# An antibody Fv against a RelE/StbE family toxin

The target is an mRNA interferase toxin of the RelE/StbE family, part of a type II toxin-antitoxin system from Pseudobdellovibrionaceae. The sequence used may be just one domain.

Target: MWDVFEKKSAVKNIDKLPPSILEKYEFWKSVVQVSGTEGLKAFSGFKDHALKGEWKGFRSSYLNDAFRVIYQIERNEVRIFVIDVNHHDYRRK

Starting Fv: VH: EVQLVESGGGLIQPGGSLRLSCAASGLFFLFLKFSWVRQAPGKGLEWVSVLDAQGNAKYAGSVKGRFTISRDNSKNTLYLQMNSLRAEDTAVYYCARSLYRNLMYVWGQGTTVTVSS VL: DIQMTQSPSSLSASVGDRVTITCRASQSIDERLNWYQQKPGKAPKLLIYAADSLQSGVPSRFSGSGSGTDFTLTISSLQPEDFATYYCQQGYTSYPITFGPGTKVDIK

A model of the two together, with the target as the first chain:
């Protein structure tokens, strides 16, 4: 139902994720594909939330304490921008 | 934190059927991809089948049409239905948690199937 | 189908030796190669993923390298617990998933 698109820079990050984090990312992606961001609410550990300021229009989910998914929703498409450690250094648009 | 336990192996005559089970723990089973991999005595690893998170199945050519992979989400259990068994199906059968690029991150301990007259 | 080969098929080495195992894919698989260790009577265990990335809990004496069609697993100083068979496995884009035939390492 929902399409997930991974930006090229995010694909590079995914290639090198530790397997335990990759497992959480694939689970997160499956939830979003089936249920959109509403489905993420069932899993409080993701701490899914909207970002503010320069990242207005983007959302963030935790994969664990160190890794986060930064993404945007447009219609029925989820676009993955960053999967990174310590999300504090988000890139500007 | 993922654990996988296979069961259902045994001795069966050629042409017979068996259903293997793989019980998964510590997972949100519904959204995960799993593979079956087998190993004949003294031989290497051979991929058998995969079931993705969307319920799509793929099979090795040697088992296509005879084996069916499925899941029961209420029991967190993956199955491999094996029909029309042949001597060359004799192997230890492993289930594995398959990740992106078919990385088999977690393996069960295996269950033995012997197909013999 | 992507065919995988390994060399050697078996070897014997002494504790402390440097051991090198090679894996070759019939077509380029970029860096999408995984290595597994299997001890007798046990399930395979992930050792290295993405050609050169060491799985958590794997001793640092193990390393992987390569890209394209040619890949190498190295054990810098062989230990008694490294007696096992080692399999490479391609994780490229298509089925069937294929493994190398394995390399058996015996400790002298």
């Amino acid at each position: 139902m929902w399409d997930v698109f991974e930006k090229k820079s995010a694909v590079k990050n995914i290639d090198k994720l530790p397997p335990s984090i990759l497992e959480k990312y694939e689970f997160w992606k499956s939830v979003v594909q089936v249920s959109g961001t509403e489905g993420l609410k069932a899993f409080s550990g993701f701490k899914d939330h909207a970002l503010k300021g320069e990242w207005k229009g983007f959302r963030s989910s935790y994969l664990n304490d160190a890794f986060r998914v930064i993404y945007q929703i447009e219609r029925n498409e989820v676009r993955i921008f960053v999967i990174d450690v310590n999300h504090h250094d988000y890139r500007r648009k | 934190e993922v654990q996988l336990v296979e069961s259902g192996g045994g001795l069966i005559q050629p042409g017979g059927s068996l259903r293997l089970s793989c019980a998964a723990s510590g997972l949100f089973f519904l959204f995960l991809k799993f593979s079956w991999v087998r190993q004949a005595p003294g031989k290497g690893l051979e991929w058998v089948s995969v079931l993705d998170a969307q319920g799509n199945a793929k099979y090795a050519g040697s088992v296509k049409g005879r084996f069916t992979i499925s899941r029961d989400n209420s029991k967190n259990t993956l199955y491999l239905q094996m029909n029309s068994l042949r001597a060359e199906d004799t192997a230890v059968y492993y289930c594995a948690r398959s990740l992106y690029r078919n990385l088999m991150y977690v393996w069960g301990q295996g269950t033995t199937v012997t197909v013999s007259s | 189908d992507i065919q995988m080969t390994q060399s050697p098929s078996s070897l014997s080495a002494s504790v402390g030796d440097r051991v090198t195992i090679t894996c070759r894919a019939s077509q380029s698989i970029d860096e999408r190669l995984n290595w597994y260790q299997q001890k007798p009577g046990k399930a395979p265990k992930l050792l290295i993923y993405a050609a050169d990335s060491l799985q958590s809990g794997v001793p640092s004496r193990f390393s992987g390298s390569g890209s394209g069609t040619d890949f190498t697993l190295t054990i810098s100083s062989l230990q008694p617990e490294d007696f096992a068979t080692y399999y490479c496995q391609q994780g490229y884009t298509s089925y069937p998933i294929t493994f190398g035939p394995g390399t058996k390492v015996d400790i002298k």

Every structure and binding change here is a computational prediction, not an experimental observation. Binder residues carry H: or L: for the heavy or light chain, target residues have no prefix, and numbering is sequential along each chain.

The site is largely helical. CDR-H3 lies across I14, P19 and L22, with salt bridges to D15 and E23. CDR-H1 covers F27, S30, V31 and F43, CDR-H2 reaches Q33, and the light chain meets the stretch from K16 to P19. Each mutant is made from, and compared with, the parent, meaning the best design so far.

## CDR-H3 and CDR-H1 along the helices

Per the model, binding after H:L99->K + H:Y105->T moves sharply downward. In the parent, H:L99 rests against P19, L22 and E23, and H:Y105 against P19 and E23. The mutant cannot be placed reliably, so its contacts are unknown. Putting a charge beside proline and leucine while removing the neighboring ring plausibly spoils this patch.

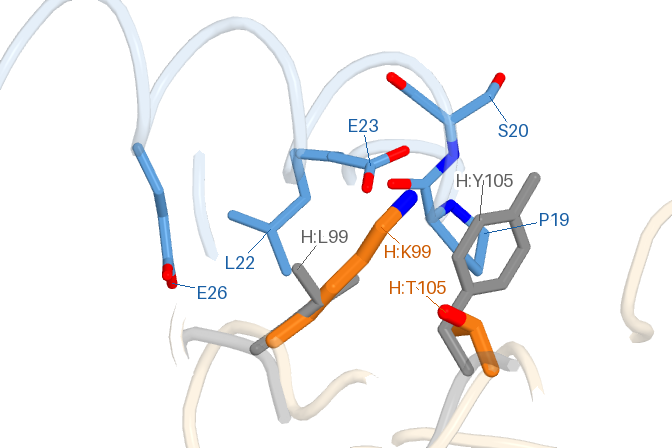
H:L99->K + H:Y105->T laid onto the parent's pose near P19, L22 and E23, with old side chains gray, new ones orange and target residues blue. These views use one predicted model apiece and draw its polar contacts as dashes; a bond that most other predictions lack is treated as absent in the text.

When you put H:Y100->H into the binder, predicted affinity holds. Histidine keeps the tyrosine's contacts with I14 and L22 and its backbone hydrogen bond to E26, and adds a hydrogen bond to D15. That bond may merely offset the smaller ring. The parent stays.

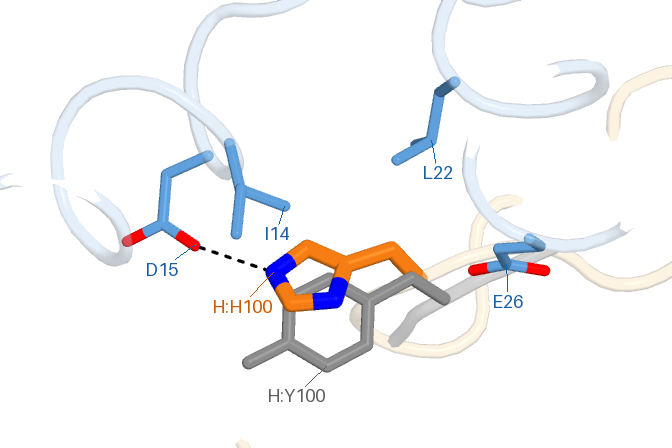
H:Y100->H with I14, D15, L22 and E26.

In the H:F31->Q + H:L99->W mutant, modelled recognition is much poorer. H:F31 had covered F27, S30 and V31, with a backbone hydrogen bond to S30. No dependable pose emerges, and either the polar glutamine on that mostly nonpolar surface or the bulky indole beside P19 and L22 could be responsible.

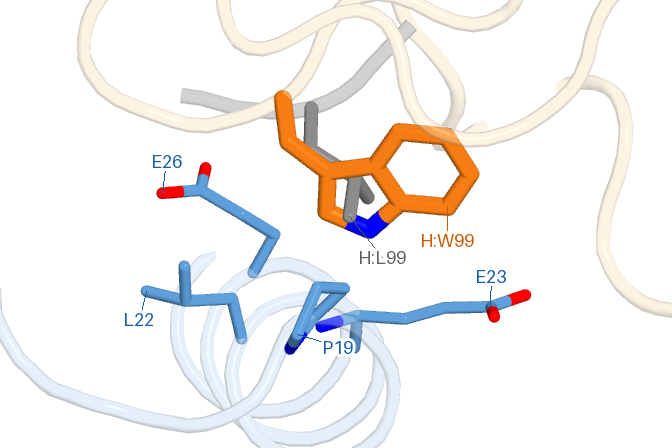
H:L99->W with P19, L22, E23 and E26.

With H:L32->W, the complex is predicted to be more loosely bound. This CDR-H1 leucine has no lasting contact to lose, and the mutant's placement is uncertain, so contacts offer no explanation. Tryptophan may simply be too large here.

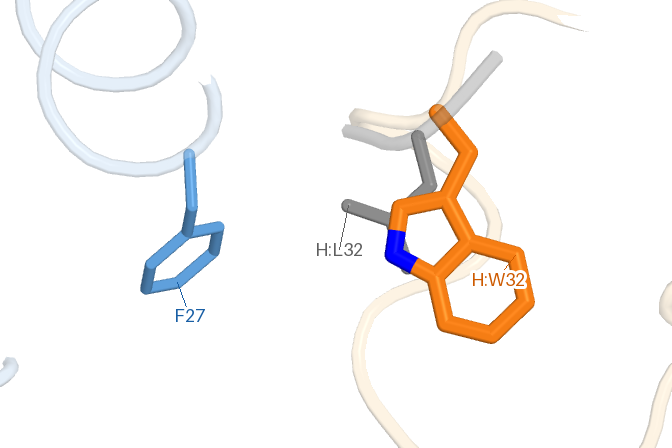
H:L32->W near F27.

Computed binding after H:L99->F moves downward, again without a trustworthy pose. This time position 99 changes alone and stays hydrophobic. I infer that the spot beside P19, L22 and E23 suits leucine's size and shape better than a rigid ring.

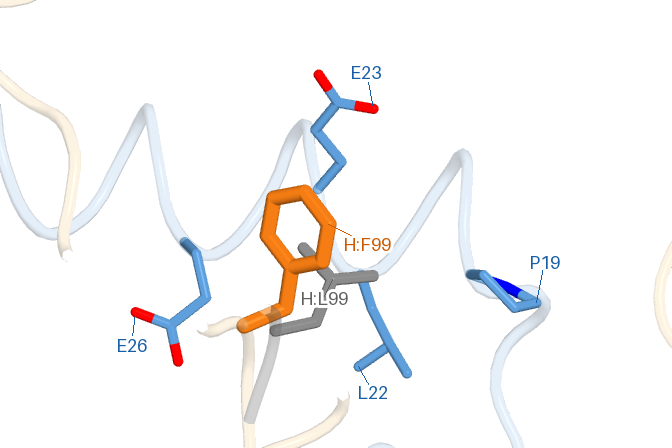
H:L99->F with P19, L22, E23 and E26.

When you introduce H:F28->I + H:R101->Y, predicted affinity falls. The pair removes the ring lying against F27 and F43 and the charge that pairs with D15. Both are plausible costs, but the model settles on no placement and I cannot separate them.

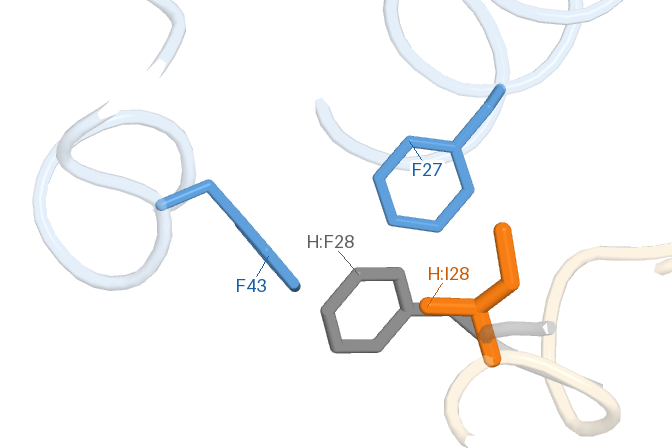
H:F28->I with F27 and F43.

In the H:R97->I mutant, modelled recognition is intact. The CDR-H3 salt bridge to E23 dwindles to a glancing contact, H:L32 moves against E23, and H:F28 loses F43. The bridge appears dispensable in this setting, though nothing is gained and the parent stays.

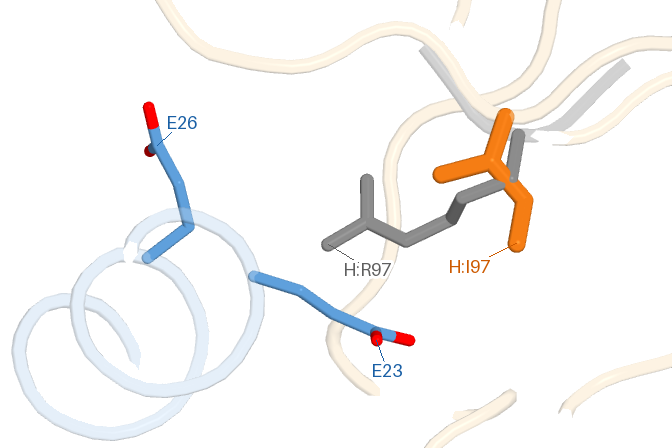
H:R97->I with E23 and E26.

With H:F31->I + H:Y105->I, the predicted complex seems about as tightly bound. H:I105 keeps P19 but not E23, while H:I31 gives up the phenylalanine's contacts and H:F28 leaves F27 and F43. Their neighbors may compensate, since H:F29 and H:L30 now meet F27 and H:L32 meets E26. The mutant is not carried forward.

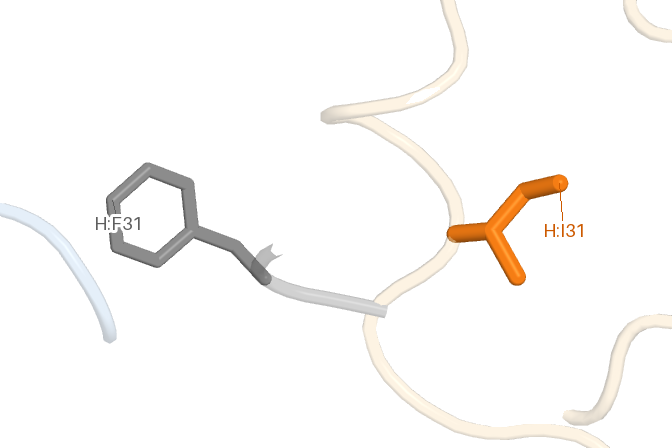
H:F31->I, with the old binder laid onto the new pose and no target residue close enough to draw.

## CDR-H2 and the acidic side of the site

Per the model, binding after H:L32->I + H:Q54->R moves neither up nor down. Isoleucine at 32 is as detached as leucine was. In CDR-H2, arginine only grazes Q33, where glutamine made a hydrogen bond, so that bond seems to contribute little in this parent, which is retained.

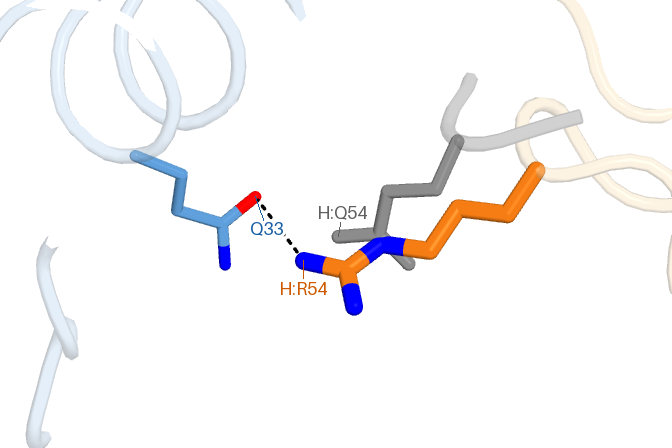
H:Q54->R with Q33.

When you put H:S98->D + H:L99->E into CDR-H3, predicted affinity falls steeply. H:S98 had just brushed E26, and H:L99 had covered P19, L22 and E23. There is no reliable pose to inspect, but adjacent carboxylates facing E23 and E26 should be repelled, and the leucine's nonpolar surface is gone too.

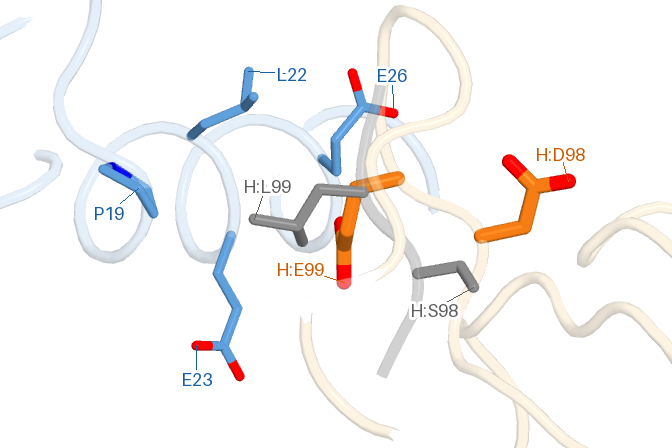
H:S98->D + H:L99->E with P19, L22, E23 and E26.

In the H:A53->V + H:Y100->R mutant, modelled recognition is much better, and it becomes the parent. H:A53 hardly reached S30, whereas valine sits against both S30 and V34. H:R100 preserves the contacts with I14 and L22 and the backbone hydrogen bond to E26, lies along E26, and forms salt bridges to E6 and D15. Arginine fits the chemistry, with a hydrocarbon stem for the nonpolar residues and a charged tip for the acids, although it comes close to the positive K29.

Elsewhere, H:F31 gains F43, H:Q54 gains M1, and framework residue L:Y49 hydrogen-bonds to the L17 backbone, while H:L99 and H:L103 leave P19. The salt bridges are an attractive explanation, but neither change is tested alone.

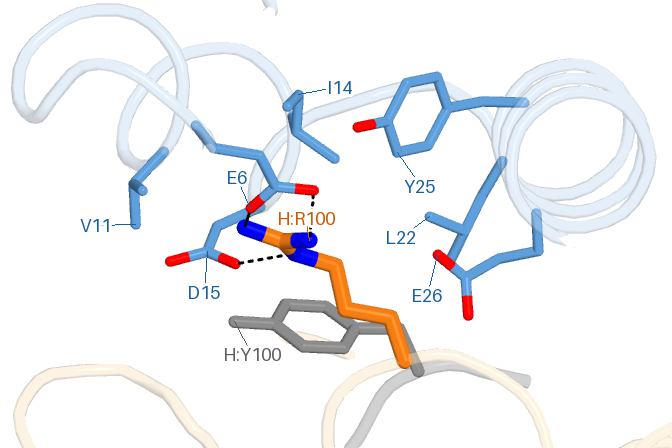
H:Y100->R with E6, I14, D15, L22 and E26.

## The light chain at D15 and K16

With H:L32->Y + L:S53->I, the complex is predicted to be more tightly bound, and both changes are kept. In CDR-L2, the serine had no steady partner, and isoleucine now lies against K16, presumably using the lysine's hydrocarbon stem. H:Y32 only skims F27, as the leucine did in the parent, so the contacts reveal little about its share.

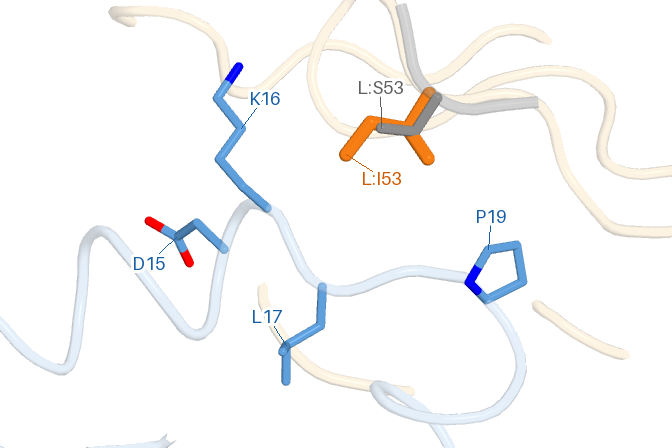
L:S53->I with D15, K16, L17 and P19.

Computed binding after L:R32->Y moves upward, making this the new parent. The CDR-L1 arginine had no persistent contact, while tyrosine both leans on D15 and hydrogen-bonds to it. H:R101 also closes in on D15, and H:L99 trades E23 for L22. With H:R100 and H:R101 already pairing with D15, a neutral donor may serve better than another positive charge.

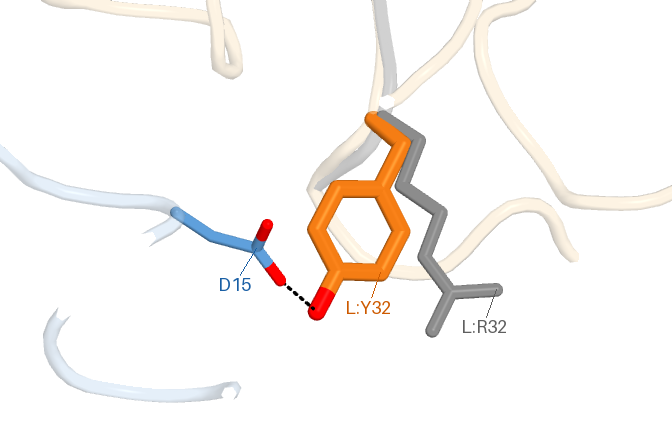
L:R32->Y with D15.

## Around F27, L22 and Q33

When you make H:F31->V + L:S56->G, predicted affinity falls steeply. By now H:F31 spans F27, S30, V31, V34 and F43. Valine reaches only S30 and loses the backbone hydrogen bond, while the CDR-L2 glycine forfeits just a faint touch on P19.

The pose shifts: H:L99 and H:Y105 return to P19, but H:F28 loses F43, H:L30 loses V34 and H:V53 loses Q33. I suspect the missing ring, though the changes are not separated. Isoleucine at 31 was tolerated in the starting design, where neighbors took over, so the cost probably depends on context.

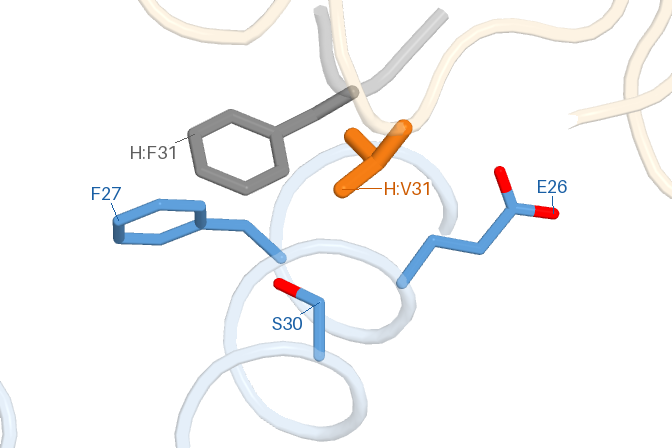
H:F31->V with E26, F27 and S30, the old binder laid onto the new pose.

In the H:Y32->L mutant, modelled recognition is poorer. In this parent the tyrosine has settled against F27. Restoring leucine removes that contact, and H:L99 loses L22 as well. This reversion isolates H:Y32 and shows that it contributes here. Given the tryptophan result, I read that as a matter of fit more than sheer bulk.

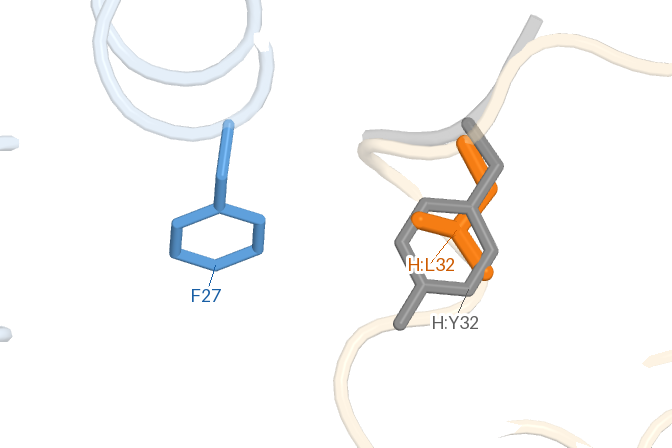
H:Y32->L with F27.

With H:L99->E + L:Y32->L, the predicted complex seems more loosely bound. H:L99 had rested on L22 and E26, and glutamate instead puts a like charge beside E26. L:L32 still touches D15 but has no hydroxyl to bond with it. The contacts of H:Q54 with Q33, H:R97 with E23 and H:R100 with L22 also loosen. Either change could account for the decline.

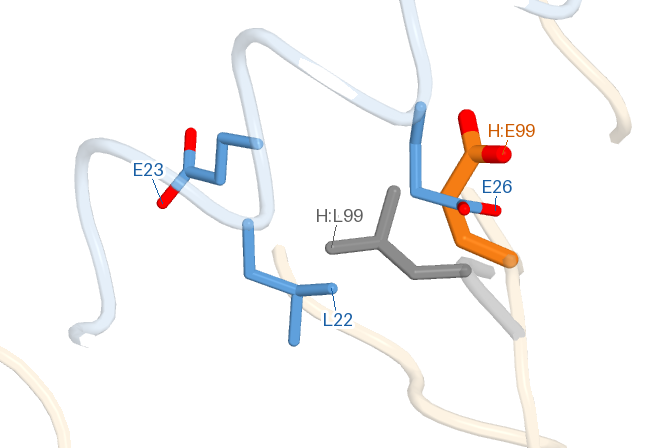
H:L99->E with L22, E23 and E26.

Per the model, binding after H:F28->I + H:Q54->V moves sharply downward. Isoleucine keeps F27 and F43. H:Q54, however, had been lying against M1 and Q33 and hydrogen-bonding to the backbone of W2 and Q33, and valine does none of this. H:L30 and H:V53 also come off V34, which renewed CDR-H3 contacts at P19 and E23 apparently cannot offset. The contacts point to position 54, which is more engaged now than when arginine was tolerated, but that remains an inference.

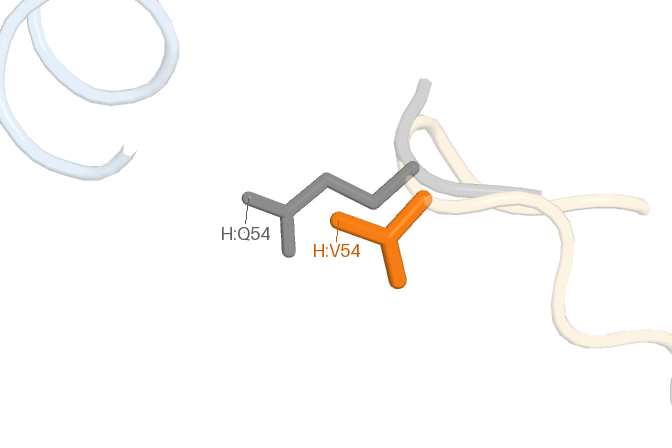
H:Q54->V, with the old binder laid onto the new pose and no target residue close enough to draw.

When you put H:F31->Y into the binder, predicted affinity holds. Tyrosine reproduces the contacts with F27, S30, V31, V34 and F43, along with the backbone hydrogen bond to S30. The hydroxyl finds no new partner, and the parent keeps its phenylalanine.

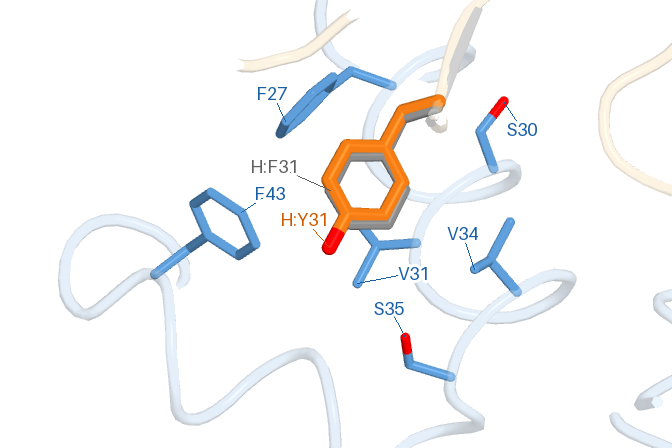
H:F31->Y with F27, S30, V31, V34 and F43.

## The interface as a whole

The best design carries H:L32->Y + H:A53->V + H:Y100->R + L:R32->Y + L:S53->I. It is predicted to bind far better than the starting Fv, and its interface is modelled with confidence.

Final Fv: VH: EVQLVESGGGLIQPGGSLRLSCAASGLFFLFYKFSWVRQAPGKGLEWVSVLDVQGNAKYAGSVKGRFTISRDNSKNTLYLQMNSLRAEDTAVYYCARSLRRNLMYVWGQGTTVTVSS VL: DIQMTQSPSSLSASVGDRVTITCRASQSIDEYLNWYQQKPGKAPKLLIYAADILQSGVPSRFSGSGSGTDFTLTISSLQPEDFATYYCQQGYTSYPITFGPGTKVDIK

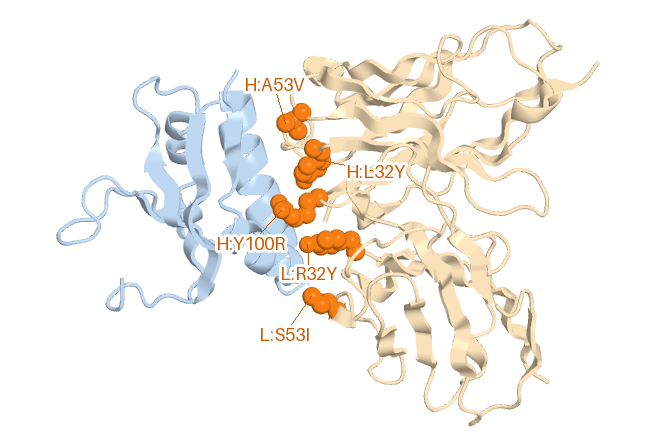
The final complex, with the target pale blue, the binder pale orange and side chains that differ from the start as orange spheres.

On the acidic side, the predictions favor long positive side chains: H:R100 reaching E6, D15 and E26 across I14 and L22, and H:R101 pairing with D15. A neutral hydrogen-bonding ring, L:Y32, completes the surroundings of D15. The H:R97 bridge to E23 looks less important, at least in the starting design. K16 takes a carboxylate from L:D52 and a nonpolar neighbor in L:I53, with L:Y49 covering P19 and L22.

Around F27, V31, V34 and F43, the model favors hydrophobic cover: phenylalanine or tyrosine at H:31 and tyrosine at H:32, supported by H:F28 and the compact H:V53. Glutamine at H:54 supplies the reach and polarity to bond with the target backbone.

The predictions argue for keeping leucine at H:99, since every mutant that replaces it fares worse. They also argue against acids facing E23 and E26, tryptophan at H:32 and, in the refined interface, valine at H:31 or H:54, though the evidence on acids and valines comes from paired changes.